# Fitting a minibinder to a VapC ribonuclease

How can a small protein grip a surface where many arginines surround a few nonpolar side chains? Covering the nonpolar groups is favorable, but charged and polar groups that lose their water need new partners. This was the problem posed by a largely helical site on a VapC toxin family PIN domain ribonuclease from the TACK group.

Target sequence: MYYLDTSALVKRYVSKPSSDIVDRIFSECYRGISRISFSYWNVAEAAVVFDKYERRLGLSAKRLMRDLLREMRTLARLHRLVVVDVSPKVLRGSVKVVLKHHIYVADALQIASATMARSSIFVTGDRDLAKVAEDEGLKVIYVG

Starting minibinder, 80 residues: DEDRVRFRREDVLAFMEFVGDEEDAEEDARAVEALFSSSSASSSGSVSASDLSAFLYEASGLPPLSAEELEGAFAALREQ

All structures, and all verdicts on whether a replacement strengthened, weakened or maintained binding, were computed rather than measured. Each candidate was made from, and compared with, the current lead, meaning the best design up to that point. Target residues are labelled as such, and all others belong to the binder.

## 1. F15R

F15, in helix 1, rested against target L78. With arginine there, predicted affinity fell sharply, and the starting design remained the current lead. No reliable complex emerged, so contacts offered no explanation. A charge in place of the aromatic ring may have disrupted nonpolar packing, at the interface or within the binder.

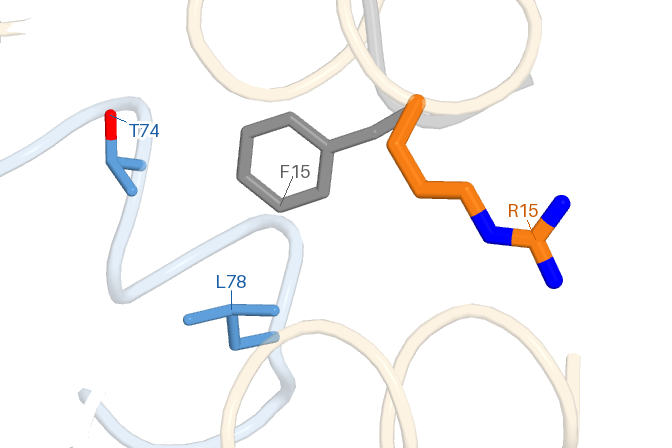
F15R near target T74 and L78, with the old side chain gray, the new one orange and target residues blue. Only one of the repeated predictions is pictured each time, with dashes for its possible hydrogen bonds; the text counts only contacts that most of the models share.

## 2. F18H

F18, also in helix 1, lay against target R77 and L78. Histidine ranked far better, and this candidate became the current lead. H18 gave up target L78 but still touched target R77 and formed a hydrogen bond to its backbone, while V19 lost its own backbone bond to that arginine. The benefit probably came from a ring that could both pack and hydrogen-bond, which phenylalanine's cannot.

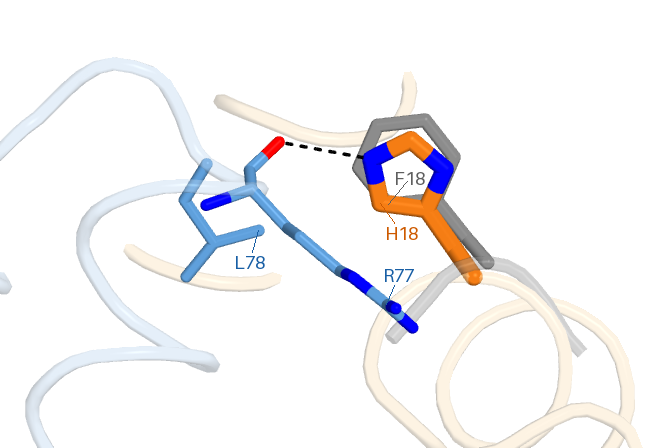
F18H beside target R77 and L78.

## 3. V19G/L77I

V19 in helix 1 contacted target T74 and L78, while L77 in helix 5 only grazed target L78. The pair was predicted to diminish binding greatly and was dropped. G19 made backbone hydrogen bonds to target R70 and R73, and I77 settled against target L78, but F15 and G72 lost their contacts. Removing valine's nonpolar bulk was a plausible cause, although neither replacement was tested alone.

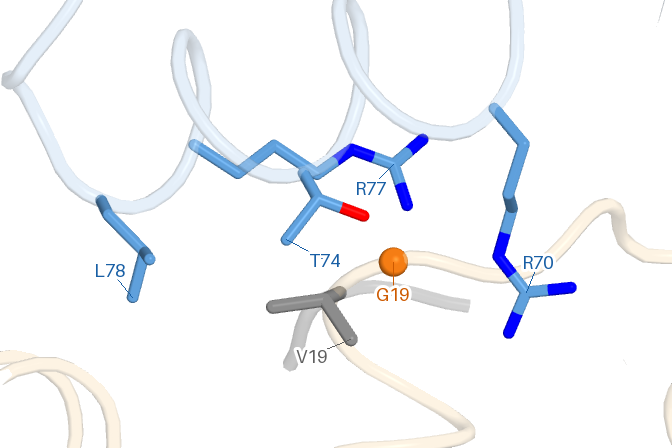
V19G with target R70, T74, R77 and L78.

## 4. V19S/D21T

V19 covered target T74 and L78, and D21, in the following loop, formed a salt bridge with target R73. This candidate ranked worse and was set aside. S19 touched target T74 and hydrogen-bonded to target R70 and R73, whereas T21 scarcely reached the latter. New polar contacts, including a salt bridge from D28 to target R70, apparently did not repay the lost nonpolar contact and original charge pair.

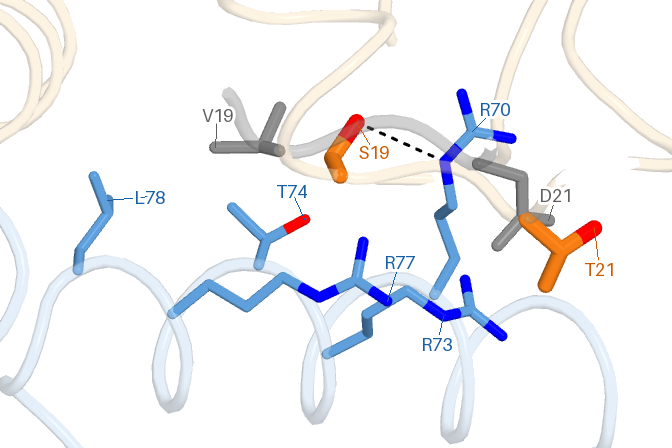
V19S/D21T among target R70, R73, T74, R77 and L78.

## 5. V19F/A73L

V19 sat against target T74 and L78, and A73 in helix 5 shared a backbone-to-backbone hydrogen bond with target Y30. Predicted affinity fell steeply, and neither replacement was kept. The binder could not be placed with confidence. Either larger side chain might have crowded a closely fitting region.

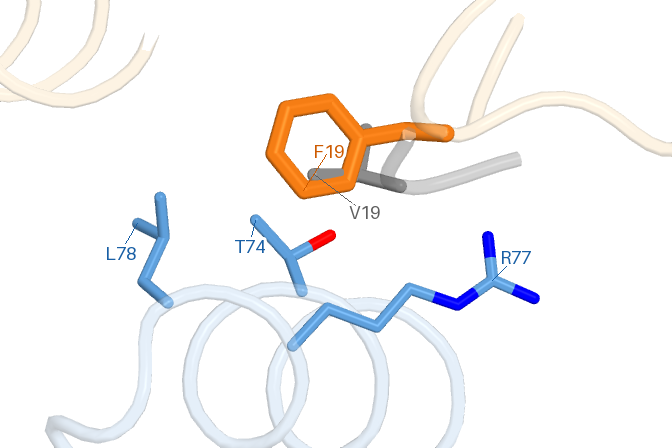
V19F near target T74, R77 and L78.

## 6. V19R/G72D

Valine's partners were again target T74 and L78, while the backbone of G72, in helix 5, hydrogen-bonded to target R80. The candidate ranked far worse, leaving the current lead in place. Its bound arrangement was too uncertain to interpret. Arginine may have been ill suited to a nonpolar patch flanked by target arginines, but G72D could also have contributed.

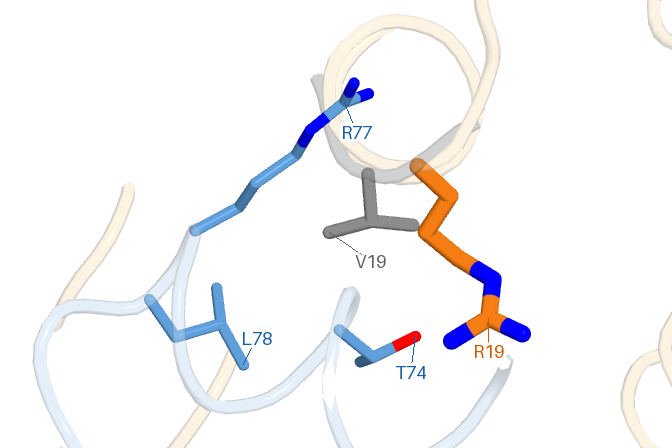
V19R laid onto the earlier design's pose, with target T74, R77 and L78.

## 7. E68Q/A76L

In helix 5, E68 leaned on target R31 and A76 on target L78. Predicted affinity was essentially unchanged, so the current lead stayed. L76 reached target Y30, G32, L78 and R80, but Q68 only brushed target R31, and F15 and G72 lost their contacts. Gains and losses may have cancelled.

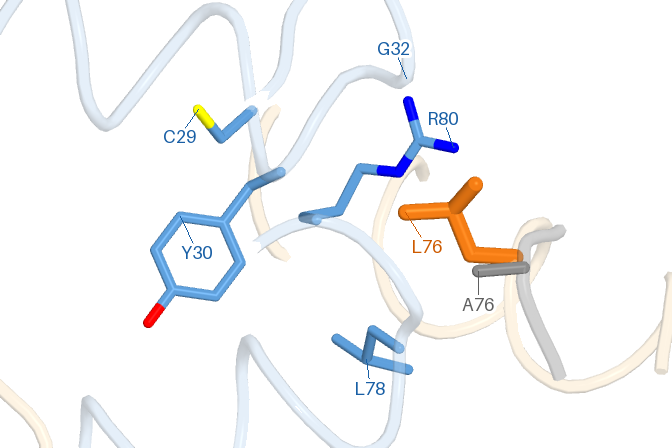
A76L among target C29, Y30, G32, L78 and R80.

## 8. D21E/G72H

Loop residue D21 paired with target R73, and the G72 backbone bonded to target R80. Together, the replacements were predicted to diminish binding and were discarded. E21 preserved the salt bridge, while H72 lost its backbone bond and touched target R31. F15 and V19 left target L78, and the G20 hydrogen bond moved from target R77 to R73. Either longer side chain could have nudged helix 1 out of position.

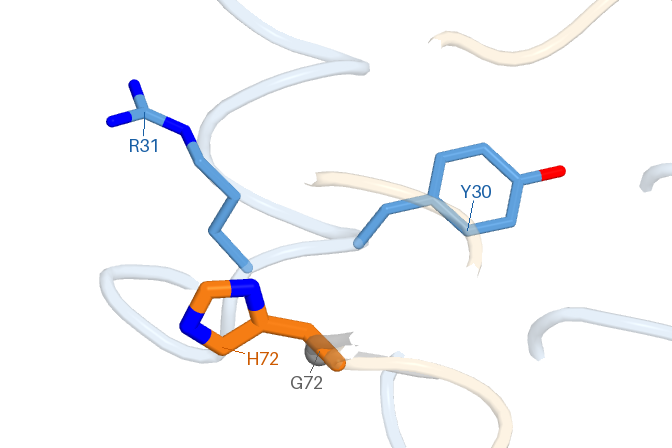
G72H beside target Y30 and R31.

## 9. G20S/L65V

Both positions lay in loops, where G20 made a backbone hydrogen bond to target R77 and L65 touched target Y30. The result ranked far worse and was not retained. Both contacts survived, although V19 lost target L78, so the contacts explained little of so large a drop. The loops may have needed glycine's backbone freedom, leucine's reach, or both.

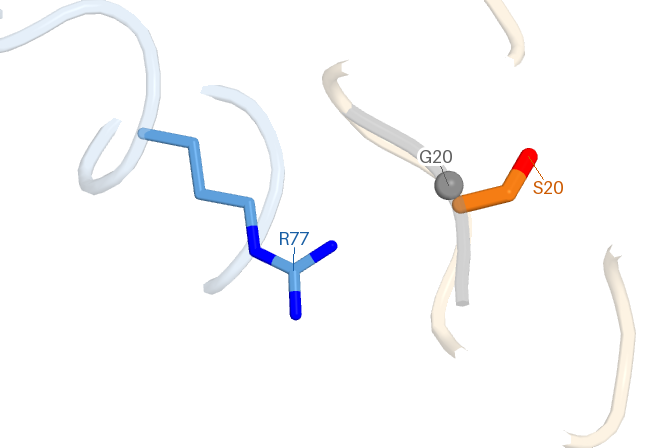
G20S next to target R77.

## 10. A76L

Here A76, which touched target L78 from helix 5, was replaced alone. Predicted affinity held about level, and the current lead was unchanged. Leucine again spread across target Y30, G32, L78 and R80, and G72 again lost its bond to target R80. The wider contact seemingly just offset that loss.

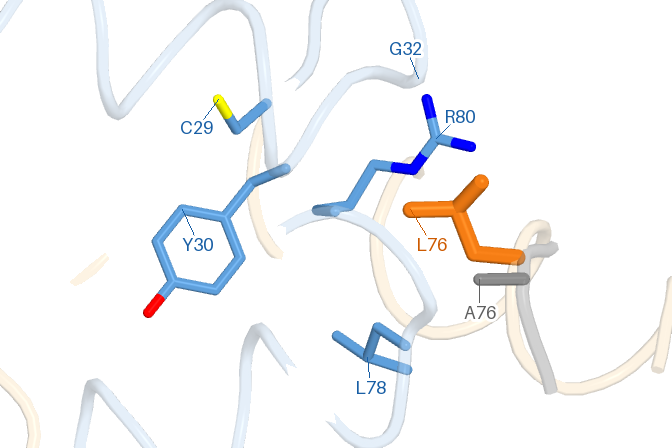
A76L with target C29, Y30, G32, L78 and R80.

## 11. H18F/V32I

H18 lay against target R77 and hydrogen-bonded to its backbone, whereas V32 in helix 2 had no consistent target partner. A large fall in predicted affinity followed, so the current lead kept both. F18 regained target L78 and bonded to target R77 through its own backbone, I32 stayed off the interface, and F15, V19 and G72 lost contacts. Given candidate 2, removing histidine's side-chain bond was the likelier cause, though V32I was not tested separately.

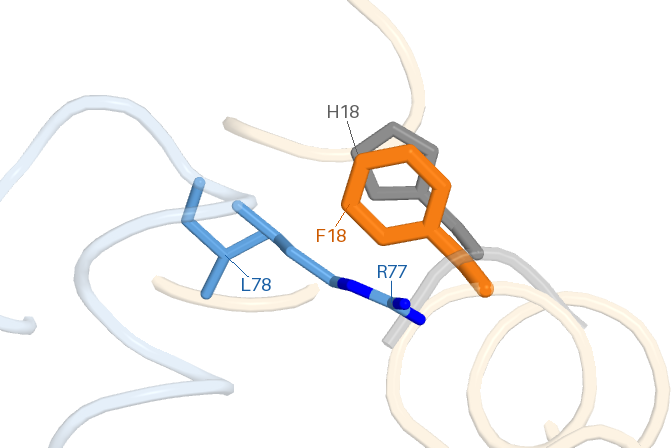
H18F beside target R77 and L78.

## 12. E68D

E68 in helix 5 rested on target R31. Aspartate ranked about the same and was not adopted. D68 maintained the contact, suggesting that this position tolerated a shorter acidic side chain.

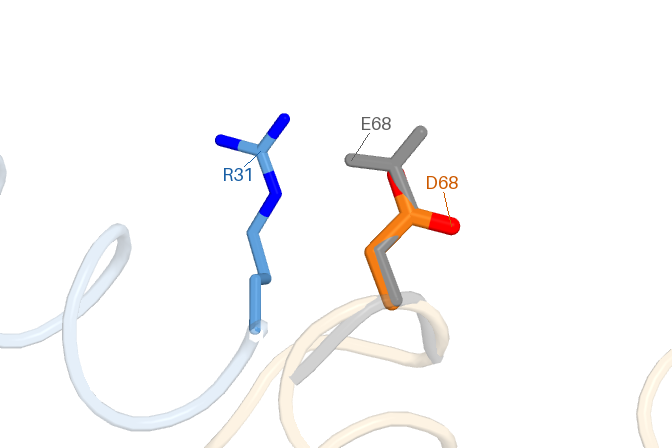
E68D next to target R31.

## 13. L62Q/A76L

L62, in the loop before helix 5, contacted target E71 and T74, and A76 touched target L78. The pair was predicted to boost binding and joined F18H in the current lead. Q62 hydrogen-bonded to target Y30 and T74, and L76 made its broader contacts, although F15 and V19 left target L78 and P63 left target R12. Since A76L alone had been neutral, the gain probably came from glutamine's amide satisfying the target's hydroxyl groups, perhaps with help from L76.

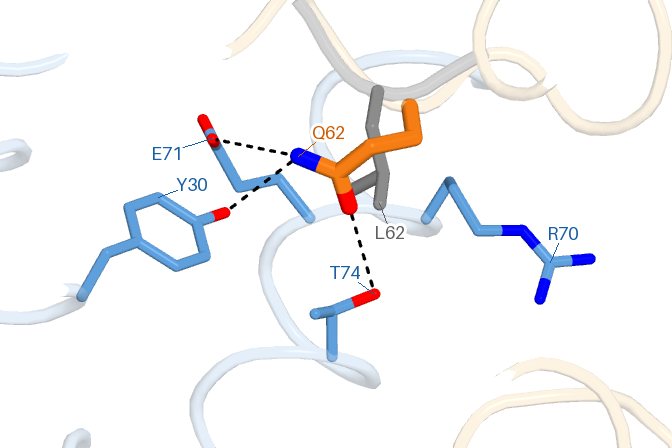
L62Q among target Y30, R70, E71 and T74.

## 14. F15I

In the current lead, F15 of helix 1 only skimmed target T74. Isoleucine ranked far worse and was rejected. I15 had no lasting target contact, and H18 and G20 lost hydrogen bonds to target R77. As arginine had also fared poorly here, the aromatic ring may have supported the binder's shape and positioned its neighbors.

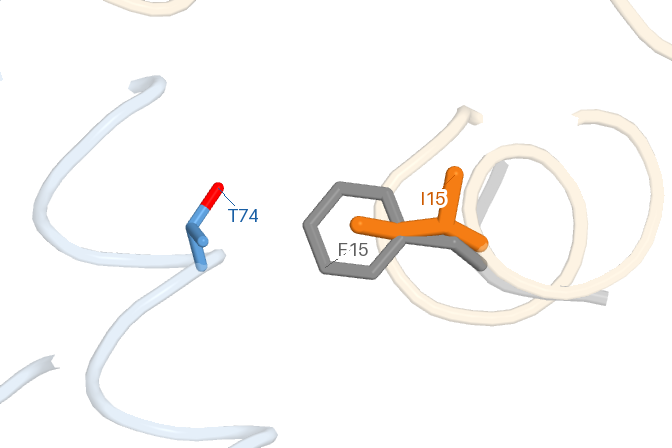
F15I near target T74.

## 15. Q62A

Loop residue Q62 touched target T74 and hydrogen-bonded to target Y30 and T74. With alanine, predicted affinity fell markedly, so glutamine stayed. A62 made no persistent contact with the target. This isolated replacement strengthened the inference that the glutamine side chain anchored the loop.

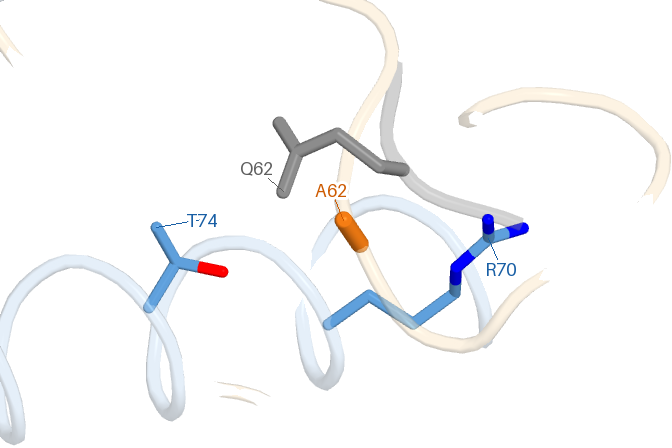
Q62A with target R70 and T74, the old binder laid onto the new pose.

## 16. S60P

S60 in helix 4 lay against target R70 and bonded to it through the binder's backbone. Proline was predicted to diminish binding severely and was not carried forward. Those contacts persisted and E68 gained others, but Q62 lost its hydrogen bond to target Y30. Proline restricts the backbone and lacks an amide hydrogen, so it may have distorted the helix and the adjoining loop.

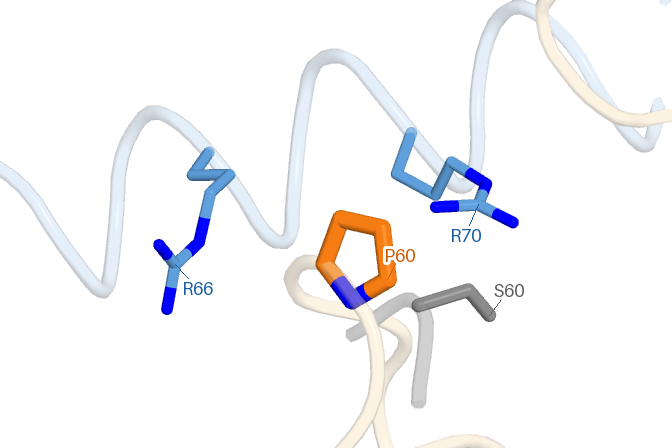
S60P beside target R66 and R70.

## 17. L77A

L77 in helix 5 made only glancing contact with target L78. Predicted affinity rose with alanine, which entered the current lead. A77 was just as marginal a contact, but V19 regained target L78, Y57 hydrogen-bonded to target D67, and E68 met target R31. Trimming the side chain possibly let the rest of the interface settle more closely.

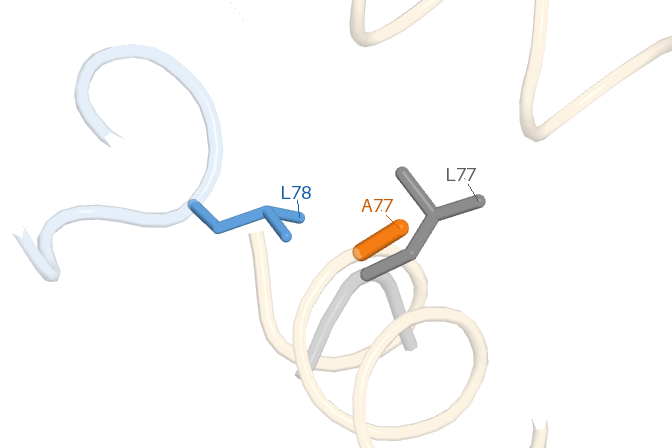
L77A near target L78.

## 18. L65Y

Loop residue L65 nestled against target Y30. The tyrosine candidate ranked far worse, and leucine was retained. Y65 still touched target Y30 and helix 5 gained contacts, but H18 lost its packing against target R77, D21 its salt bridge to target R70, and Y57 its hydrogen bond to target D67. The bulkier ring may have tilted the binder toward helix 5 at the expense of other regions.

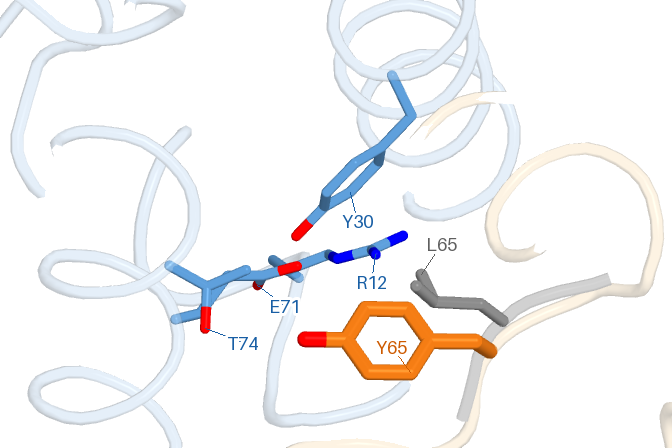
L65Y among target R12, Y30, E71 and T74.

## 19. Y57R/E68W

Y57 in helix 4 touched and hydrogen-bonded to target D67, while E68 formed a salt bridge with target R31. Predicted affinity fell far below that of the current lead, and the pair was dropped. R57 paired with target D67 but sat near the positive target R63, and W68 hardly met target R31. H18, V19 and E69 also lost contacts. Repulsion and the missing salt bridge at position 68 were both plausible causes and could not be separated.

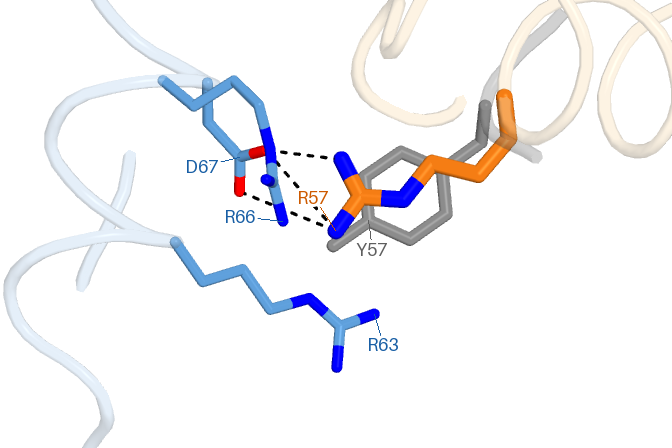
Y57R with target R63, R66 and D67.

## What the predictions favor

The best design was candidate 17, which carried F18H/L62Q/A76L/L77A. It ranked far better than the start, and its interface was modelled with confidence.

Final sequence: DEDRVRFRREDVLAFMEHVGDEEDAEEDARAVEALFSSSSASSSGSVSASDLSAFLYEASGQPPLSAEELEGAFALAREQ

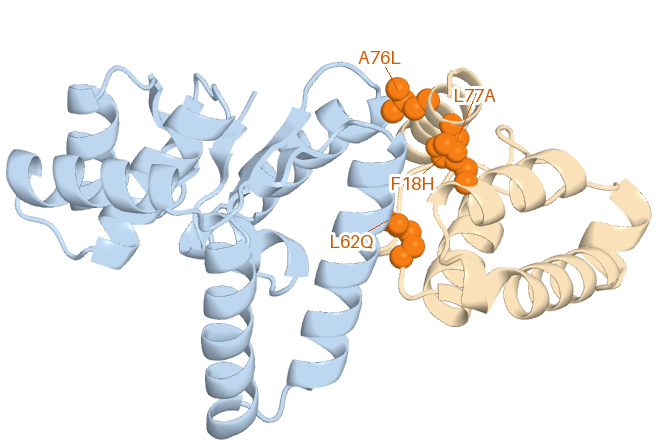
The final complex, with the target pale blue, the binder pale orange and side chains that differ from the start as orange spheres.

The predictions favored well-placed hydrogen-bonding side chains at two initially nonpolar positions: histidine at 18 for the backbone of target R77, and glutamine at 62 for target Y30 and T74. Around them, the preferred design had medium-sized nonpolar residues, with V19 on target T74 and L78, L65 on target Y30, and L76, neutral by itself, spanning target Y30 and L78. Acidic D21 faced target R70 and R73, and Y57 hydrogen-bonded to target D67. Position 68, beside target R31, tolerated aspartate as well as glutamate.

Residues with little direct contact also mattered, since the predictions preferred phenylalanine at 15 and a small alanine at 77. They disfavored proline at 60 and tyrosine at 65. On the less certain evidence of paired replacements, they also argued against changing V19, G20, D21 or G72, enlarging A73, or bringing a positive charge near target R63.